Interviewer: The site on this target includes a tyrosine on a helix, a flat aromatic ring with a polar hydroxyl at its tip. What should a binder set against it? The target is the C-terminal helicase domain of replication protein 1a from Cowpea chlorotic mottle virus, and the starting binder is a 73-residue miniprotein.

Target sequence: TETWRCPQDVISAVQTLKRGGNRTSKYLGWKSHSKVSRSISHKEIASPLQVTLSREKFYLTMTQADKAALVSRAKDFPELDKAWIEKHIKTVHEAQGVSVDHAVLVRLKSTKCDLFKTEEYCLVALTRHKITFEYLYVGMLSGDLIFRSIS

Starting binder: GPLRPPEAVLAEWERLARGERAAPDESELAHAAGRVMFFLSFGPIEERDRPRLQRISSRIFERLERAHARASQ

The two are predicted to dock like this:
Amino acid sequence: TETWRCPQDVISAVQTLKRGGNRTSKYLGWKSHSKVSRSISHKEIASPLQVTLSREKFYLTMTQADKAALVSRAKDFPELDKAWIEKHIKTVHEAQGVSVDHAVLVRLKSTKCDLFKTEEYCLVALTRHKITFEYLYVGMLSGDLIFRSIS
Amino acid sequence: GPLRPPEAVLAEWERLARGERAAPDESELAHAAGRVMFFLSFGPIEERDRPRLQRISSRIFERLERAHARASQ
């Protein structure tokens, strides 16, 4: 079974990723070799204006629409230039294989986004970080596997 | 050992990617996208398969994004 370097709480969260009584055990053998035990937090926000972008963080969205909104928000931070934006704000799809210290998943307008109900996309979103993961979301989303796995 | 999707499964994903199947709903596209992403993200896969899987993944995701844009209108 493949050994993961994700923080310890990520392994627990991943093991709760299920879809319609899914009987898969593909995550049960995953183990953490990280010393980080608590990496995950979440916060409901009212709008993109409550997102404060930090240079050291990597920002993820499930959709291009949310990515575009976050790129627009980045213009409020003149210290974050175009090159930084291109490198640090990506969809989860675009972030396959990327590993970072600090990841922030942002959901702004995803009321009909099936990717929050797609186990594999949620898995990729939860497994990019080595130190901290934060989930910032606007409103409740029915069937949100990310929220279910981390709350 | 390296994981390899059966050829019939790859062919089906390619048909979905190209739009050769009538009107797959967003859920079917999301499921296929998730399956392809699993192989690309959590392999191992044979490296000769990577370009094909990447093409499939990109095309299915583009279709998902177009379907999502239509639903938000």
């Amino acid at each position: 079974t493949e050994t993961w370097r994700c923080p310890q709480d990520v392994i627990s969260a991943v093991q709760t990723l299920k879809r319609g009584g899914n009987r898969t055990s593909k995550y049960l053998g995953w183990k953490s070799h990280s010393k980080v035990s608590r990496s995950i937090s979440h916060k409901e926000i009212a709008s993109p204006l409550q997102v404060t972008l930090s240079r050291e963080k990597f920002y993820l969205t499930m959709t291009q629409a949310d990515k575009a909104a976050l790129v627009s928000r980045a213009k409020d931070f003149p210290e974050l230039d175009k090159a930084w934006i291109e490198k640090h704000i990506k969809t989860v799809h675009e972030a396959q294989g990327v590993s970072v210290d600090h990841a922030v998943l942002v959901r702004l307008k995803s009321t009909k986004c099936d990717l929050f109900k797609t186990e594999e996309y949620c898995l990729v979103a939860l497994t990019r970080h080595k130190i901290t993961f934060e989930y910032l979301y606007v409103g409740m989303l029915s069937g949100d596997l990310i929220f279910r796995s981390i709350s | 050992g390296p994981l390899r999707p059966p050829e019939a499964v790859l062919a089906e994903w390619e048909r979905l990617a190209r739009g050769e199947r009538a009107a797959p709903d967003e859920s079917e596209l999301a499921h296929a996208a998730g399956r392809v992403m699993f192989f690309l993200s959590f392999g191992p896969i044979e490296e000769r398969d990577r370009p094909r899987l990447q093409r499939i993944s990109s095309r299915i995701f583009e279709r998902l994004e177009r379907a999502h844009a239509r639903a938000s209108q």

Designer: That tyrosine is the target's Tyr121, with the target's Leu115, Leu123 and Val124 nearby and polar or charged residues such as Gln96, Asp114 and Glu120 around them. All the structures and binding outcomes here are computer estimates; none has been measured. The starting design also has no reliably predicted placement on the target, so its contacts can't be read.

Interviewer: The first trial makes two swaps on the binder's helix 2, Ala30Thr and Ser41Tyr. How does it fare?

Designer: The modelled interface deteriorates, so the starting design remains the baseline. Neither version docks reliably, so no contact explains the drop. Both swaps add bulk, and the pair alone can't say which one matters.

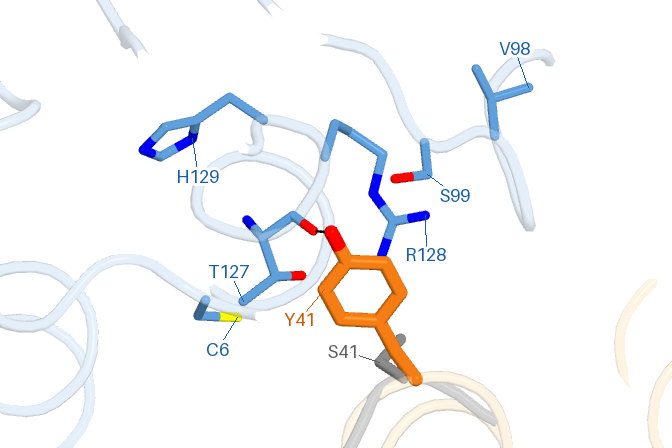
Close-up of the binder swap Ser41Tyr, old binder laid onto the new pose, with the old side chain gray, the new one orange and target residues Val98, Thr127, Arg128 and His129 among those in blue. The close-ups each come from a single predicted structure, whose polar contacts are dashed; only those that persist from model to model count as bonds in the text.

Interviewer: Next is Val9Ala, on helix 1, which trims a greasy side chain.

Designer: It is predicted to be neutral, and the baseline keeps Val9. The new Ala9 has no lasting contact with the target, which fits a position where side-chain size matters little to binding.

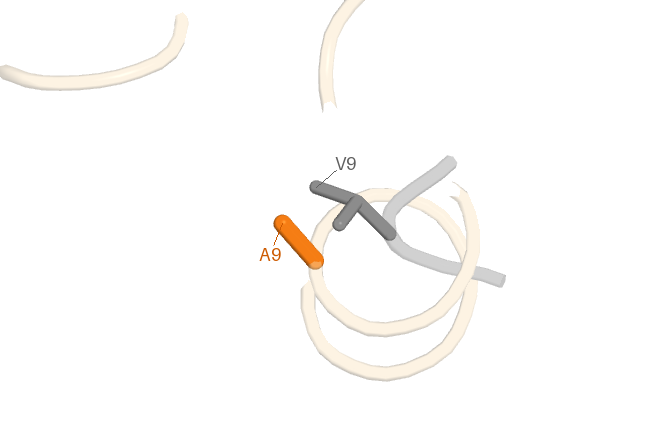
Close-up of the binder swap Val9Ala, with no target residue near enough to be drawn.

Interviewer: Now two helix 2 swaps together: Glu26Arg, which reverses a charge, and Met37Glu, which puts a charge in place of a greasy side chain.

Designer: This one is expected to be a weaker binder, and the baseline stands. With no dependable pose before or after, the cause stays open. Losing a greasy side chain at 37 may hurt, but the charge reversal at 26 could equally be responsible.

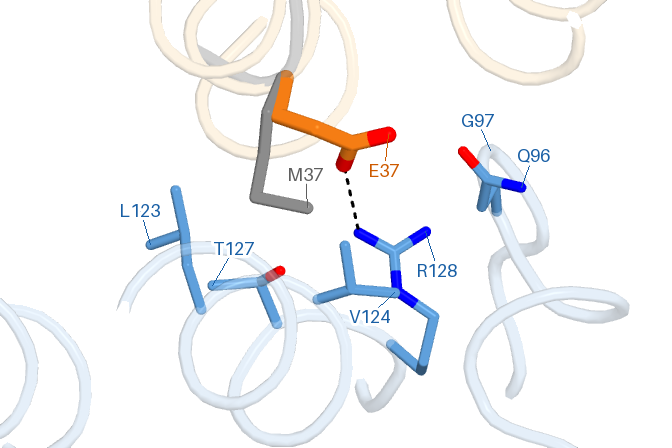
Close-up of the binder swap Met37Glu, old binder laid onto the new pose, with target residues Gln96, Leu123, Val124 and Arg128 among those drawn.

Interviewer: And Ser27Arg on helix 2 with Glu65Tyr on helix 3?

Designer: Computed binding goes down, and neither swap is kept. One puts a long positive chain where a small polar one was; the other trades a negative charge for an aromatic ring. The placement is again too uncertain to show which change costs more.

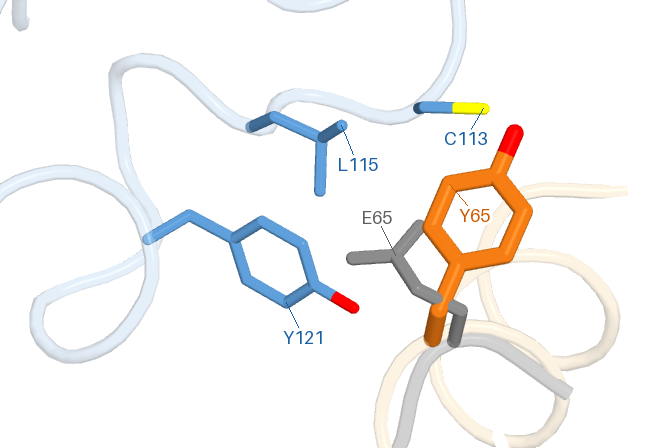
Close-up of the binder swap Glu65Tyr, old binder laid onto the new pose, with target residues Cys113, Leu115 and Tyr121 drawn.

Interviewer: Ser41Tyr returns, this time alone.

Designer: Alone it is predicted to be harmless, with no real change, and the baseline keeps Ser41. That shifts suspicion for the first trial onto Ala30Thr, or onto the two swaps in combination. The pose is still unreliable, so this says little about what position 41 would touch.

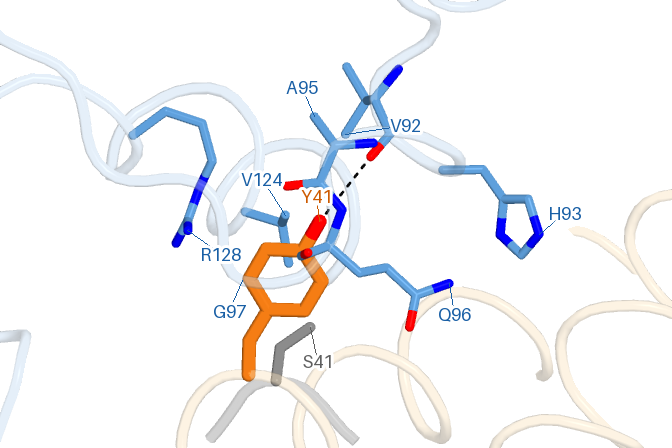
Close-up of the binder swap Ser41Tyr, with target residues His93, Gln96, Val124 and Arg128 among those drawn.

Interviewer: Phe42Tyr, also on helix 2, adds just a hydroxyl to a ring.

Designer: That small addition is predicted to be harmful, so Phe42 stays in the baseline. Contacts can't be read on either side of the swap. One inference is that this ring sits somewhere greasy, where an added polar group is unwelcome.

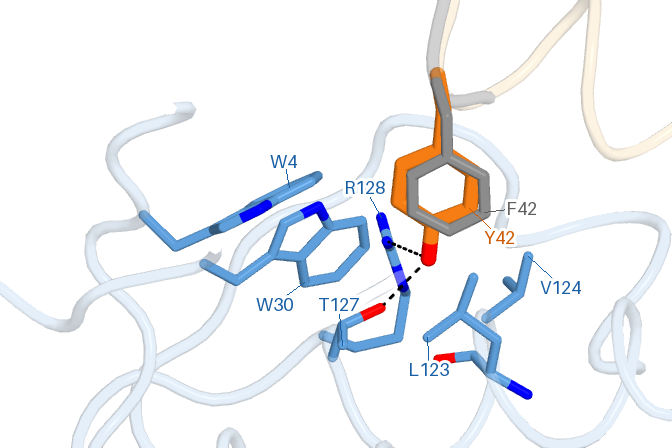
Close-up of the binder swap Phe42Tyr, with target residues Trp30, Leu123, Val124 and Thr127 among those drawn.

Interviewer: Three at once: Val9Pro on helix 1, Gly34Ala on helix 2 and Glu65Gln on helix 3.

Designer: The trio is predicted to be deleterious, and the baseline is unchanged. Proline tends to disrupt helices, so Val9Pro is a reasonable suspect, but nothing here separates it from the other two, and there is no trustworthy pose to consult.

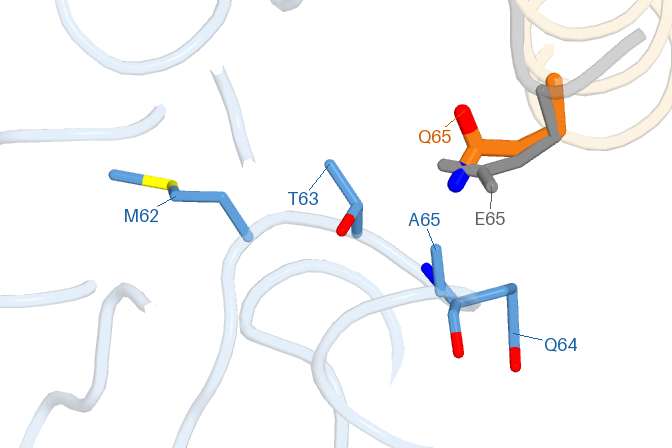
Close-up of the binder swap Glu65Gln, with target residues Met62, Thr63, Gln64 and Ala65 drawn.

Interviewer: Ala33Leu, in the middle of helix 2, lengthens a small greasy side chain.

Designer: Computed binding goes up by a large margin, and Leu33 joins the baseline. The binder now has a readable placement, with Leu33 resting against the target's Tyr121. The likely reason is size: leucine offers the aromatic ring a greasy surface that alanine is too short to provide.

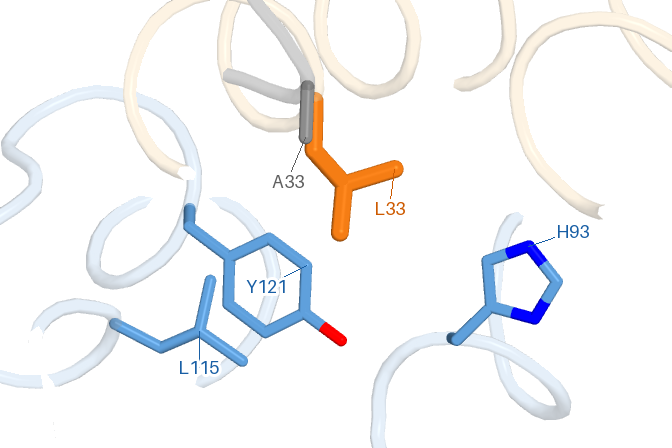
Close-up of the binder swap Ala33Leu, with target residues His93, Leu115 and Tyr121 drawn.

Interviewer: With Leu33 in place, the next trial combines Ser41Asn on helix 2 with Leu64Gly and Glu65Asp on helix 3.

Designer: The modelled interface improves, and all three enter the baseline. Ser41 made only light contact around the target's Gln96 and Val124; Asn41 hydrogen-bonds to Gln96 and lies against both. Leu64 gives up its contact with the target's Leu115. Asp65, like Glu65, uses its side chain to hydrogen-bond to the backbone of the target's Gln64, though it no longer touches Thr63. Elsewhere, the binder's His68 gains a hydrogen bond to the backbone of the target's Lys112. Asn41's new bond is a plausible contributor, but the three swaps can't be credited separately.

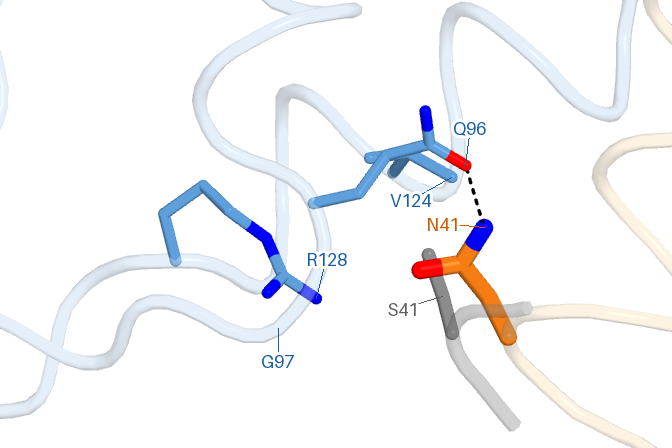
Close-up of the binder swap Ser41Asn, with target residues Gln96, Gly97, Val124 and Arg128 drawn.

Interviewer: Position 41 again: Asn41Lys, a longer side chain with a positive charge.

Designer: It is expected to be a much weaker binder, and Asn41 stays. The lysine loses the hydrogen bond to the target's Gln96 and the contact with Val124, and it sits near the target's Arg128. Two positive charges repel, which probably accounts for much of the fall.

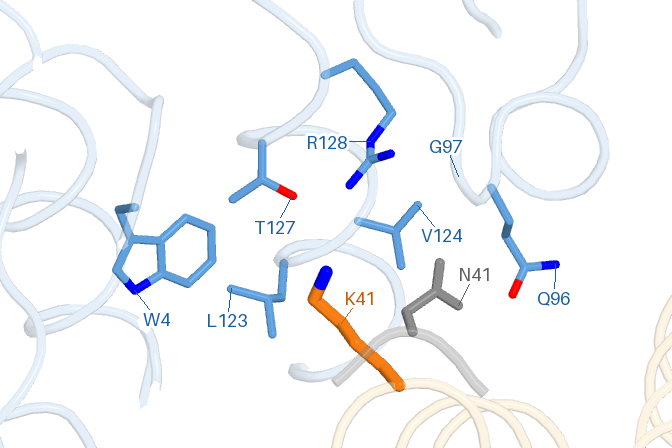
Close-up of the binder swap Asn41Lys, with target residues Gln96, Leu123, Val124 and Arg128 among those drawn.

Interviewer: Phe38Leu, one helical turn or so from Leu33 and Phe42, replaces a ring with a smaller greasy chain.

Designer: Computed binding goes down, so Phe38 remains. The phenylalanine lies against the target's Lys26, Glu120 and Leu123; the leucine keeps only Glu120. It is greasy enough but seems to cover too little.

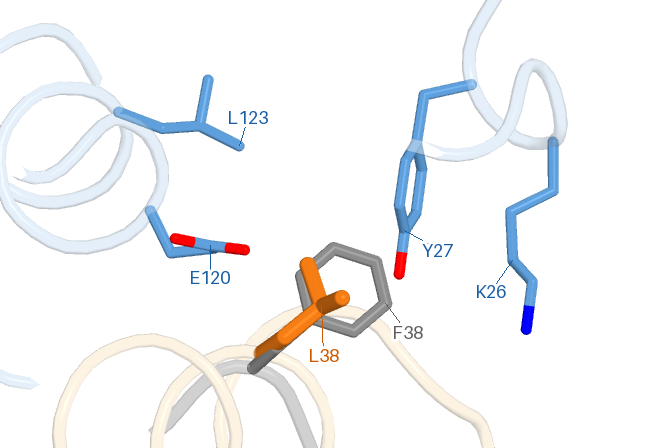
Close-up of the binder swap Phe38Leu, with target residues Lys26, Tyr27, Glu120 and Leu123 drawn.

Interviewer: Val9Ala comes back, now joined by Gly43Ala in a loop.

Designer: The pair is predicted to be beneficial, and both swaps are carried forward. Neither position touches the target before or after, and Phe38 even loses its contact with the target's Leu123, so the contacts don't explain the gain. Alanine is less flexible than glycine, so a steadier loop is possible. Val9Ala alone was neutral on the starting design, but that doesn't prove Gly43Ala does the work here.

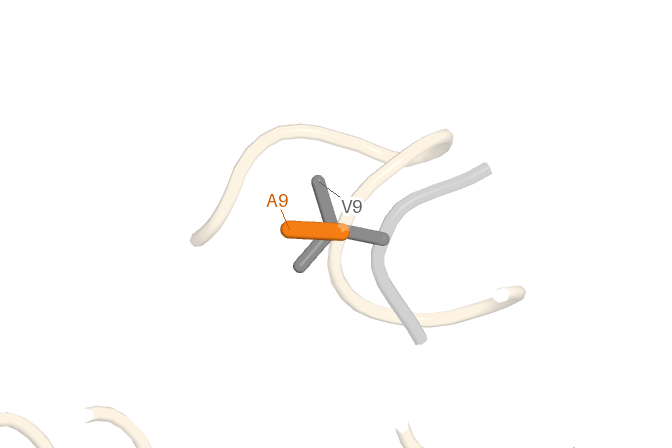
Close-up of the binder swap Val9Ala, with no target residue near enough to be drawn.

Interviewer: Leu40Ala trims a side chain on helix 2.

Designer: The swap is predicted to be harmful, and the baseline keeps Leu40. Leu40 only grazes the target's Gln96, and Ala40 doesn't reach the target at all. So slight a contact hardly explains the loss; leucine may also help hold the binder itself together.

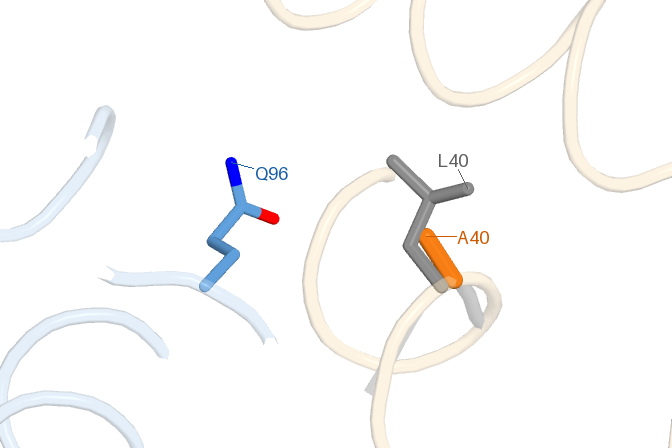
Close-up of the binder swap Leu40Ala, with target residue Gln96 drawn.

Interviewer: Three helix 2 swaps: Ala30Gly, Leu40Val and Asn41Tyr.

Designer: The modelled interface deteriorates badly, and none is kept. In the baseline, Ala30 touches the target's Asp114 and Asn41 bonds to Gln96; the variant has no dependable placement. A bulky tyrosine may not fit where asparagine sits, but glycine also loosens helices, so the blame is shared.

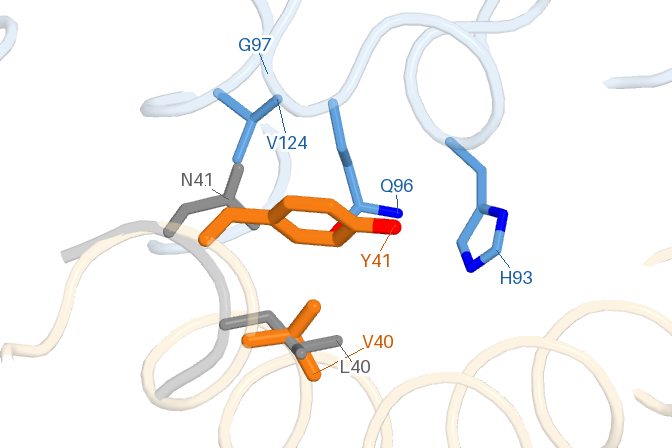
Close-up of the binder swaps Asn41Tyr and Leu40Val, variant laid onto the earlier design's pose, with target residues His93, Gln96, Gly97 and Val124 drawn.

Interviewer: Ser27Asp and Asn41Asp place two negative charges on helix 2. The target's Arg128 is near position 41.

Designer: Even so, the pair is predicted to be strongly deleterious, and the baseline holds. Asp41 does form a salt bridge with the target's Arg128 and a hydrogen bond to the backbone of Gly97, but it loses Gln96 and Val124. Asp27 keeps its backbone hydrogen bond to the target's Asp114, yet now sets a negative charge beside another. That repulsion is a likely cost, though the trial can't divide the loss between the two.

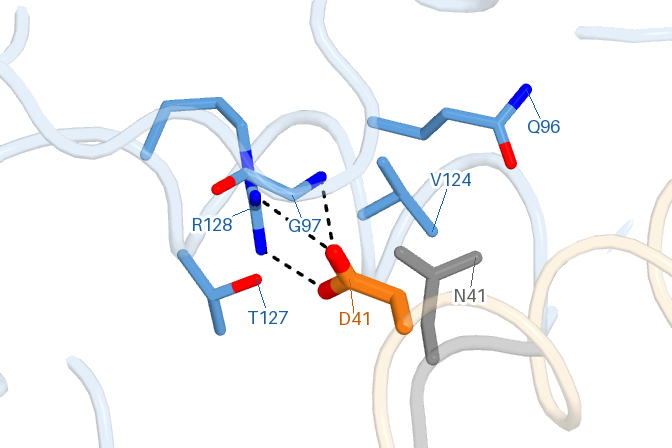
Close-up of the binder swap Asn41Asp, with target residues Gln96, Gly97, Val124 and Arg128 among those drawn.

Interviewer: Phe42Tyr again, with Ser57Asp and Asp65Gly on helix 3.

Designer: Computed binding goes down sharply, and the baseline is untouched. Phe42 lies against the target's Trp30, Leu123 and Val124, Ser57 hydrogen-bonds to His93 through both backbone and side chain, and Asp65 holds the backbone of Gln64. The variant has no reliable pose. Phe42Tyr also lost alone, consistent with a greasy pocket, but the size of this drop belongs to all three.

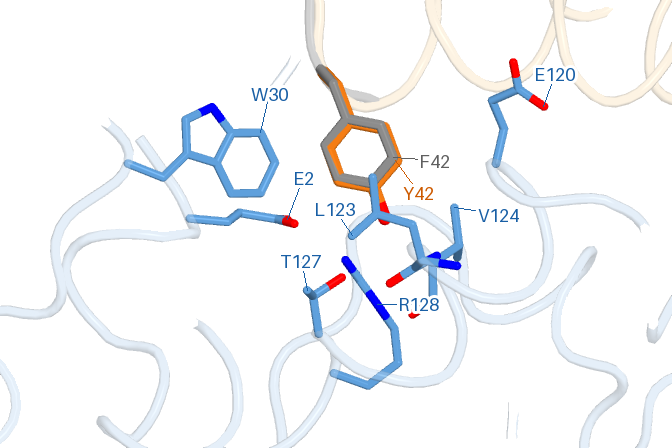
Close-up of the binder swap Phe42Tyr, variant laid onto the earlier design's pose, with target residues Trp30, Leu123, Val124 and Thr127 among those drawn.

Interviewer: And Arg35Tyr with Phe38Ala, both on helix 2, plus Asp65Tyr on helix 3?

Designer: This is expected to be a far weaker binder, and all three are dropped. Arg35 only skims the target's Glu120, while Phe38 covers Lys26 and Glu120 and Asp65 bonds to the backbone of Gln64. No dependable pose survives. Losing the ring at 38 fits the earlier leucine result, but the trial doesn't isolate it.

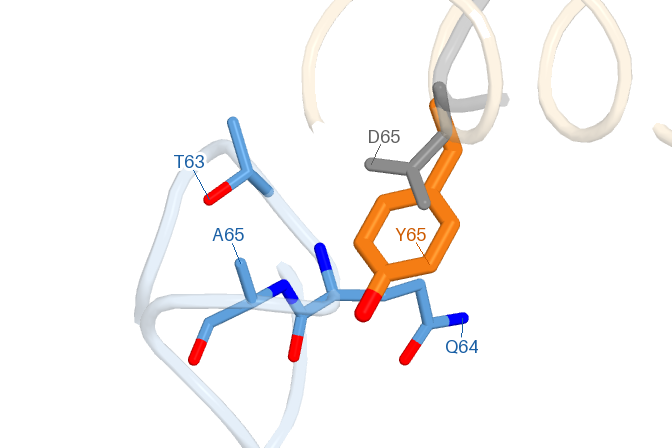
Close-up of the binder swap Asp65Tyr, variant laid onto the earlier design's pose, with target residues Thr63, Gln64 and Ala65 drawn.

Interviewer: Which design stands as the best, then?

Designer: The one carrying Val9Ala, Ala33Leu, Ser41Asn, Gly43Ala, Leu64Gly and Glu65Asp. It is predicted to bind far better than the start, with a confidently modelled interface.

Best design: GPLRPPEAALAEWERLARGERAAPDESELAHALGRVMFFLNFAPIEERDRPRLQRISSRIFERGDRAHARASQ

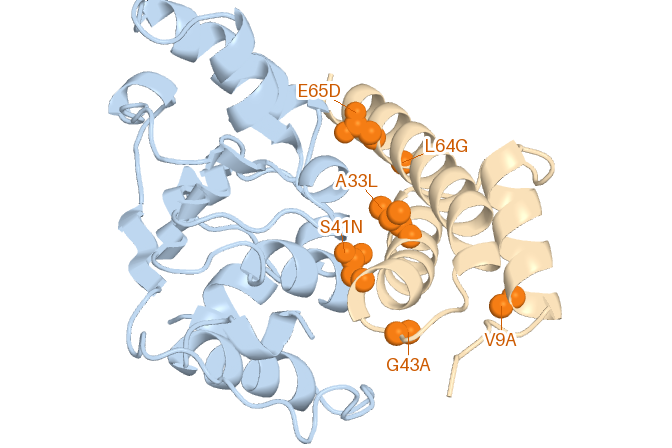
The whole final complex, with the target pale blue, the binder pale orange and the side chains that differ from the start shown as orange spheres.

Interviewer: So what does this target want from a binder?

Designer: The predictions favor a greasy face on helix 2. Leu33 against the target's Tyr121 is the clearest lesson. Phe38 and Phe42 should stay full, plain rings: leucine at 38 and tyrosine at 42 each lose alone. Met37 and Phe61 also touch Tyr121, though 37 was changed only alongside another position and 61 never.

Position 41 favors a neutral, modest-sized polar side chain that can bond to the target's Gln96. Lysine there fails alone; aspartate and tyrosine fail only in company, and tyrosine was neutral on the unplaced starting design. At the edges, Ser57 and Asp65 supply hydrogen bonds to the target's His93 and Gln64, and small residues at 27 and 30 sit by Asp114. Replacements at these four lost only within groups, so that advice is tentative.

Avoid a positive charge near the target's Arg128, and be wary of adding a negative one beside Asp114. And don't expect contacts to explain everything: Leu40 matters in the predictions while hardly meeting the target.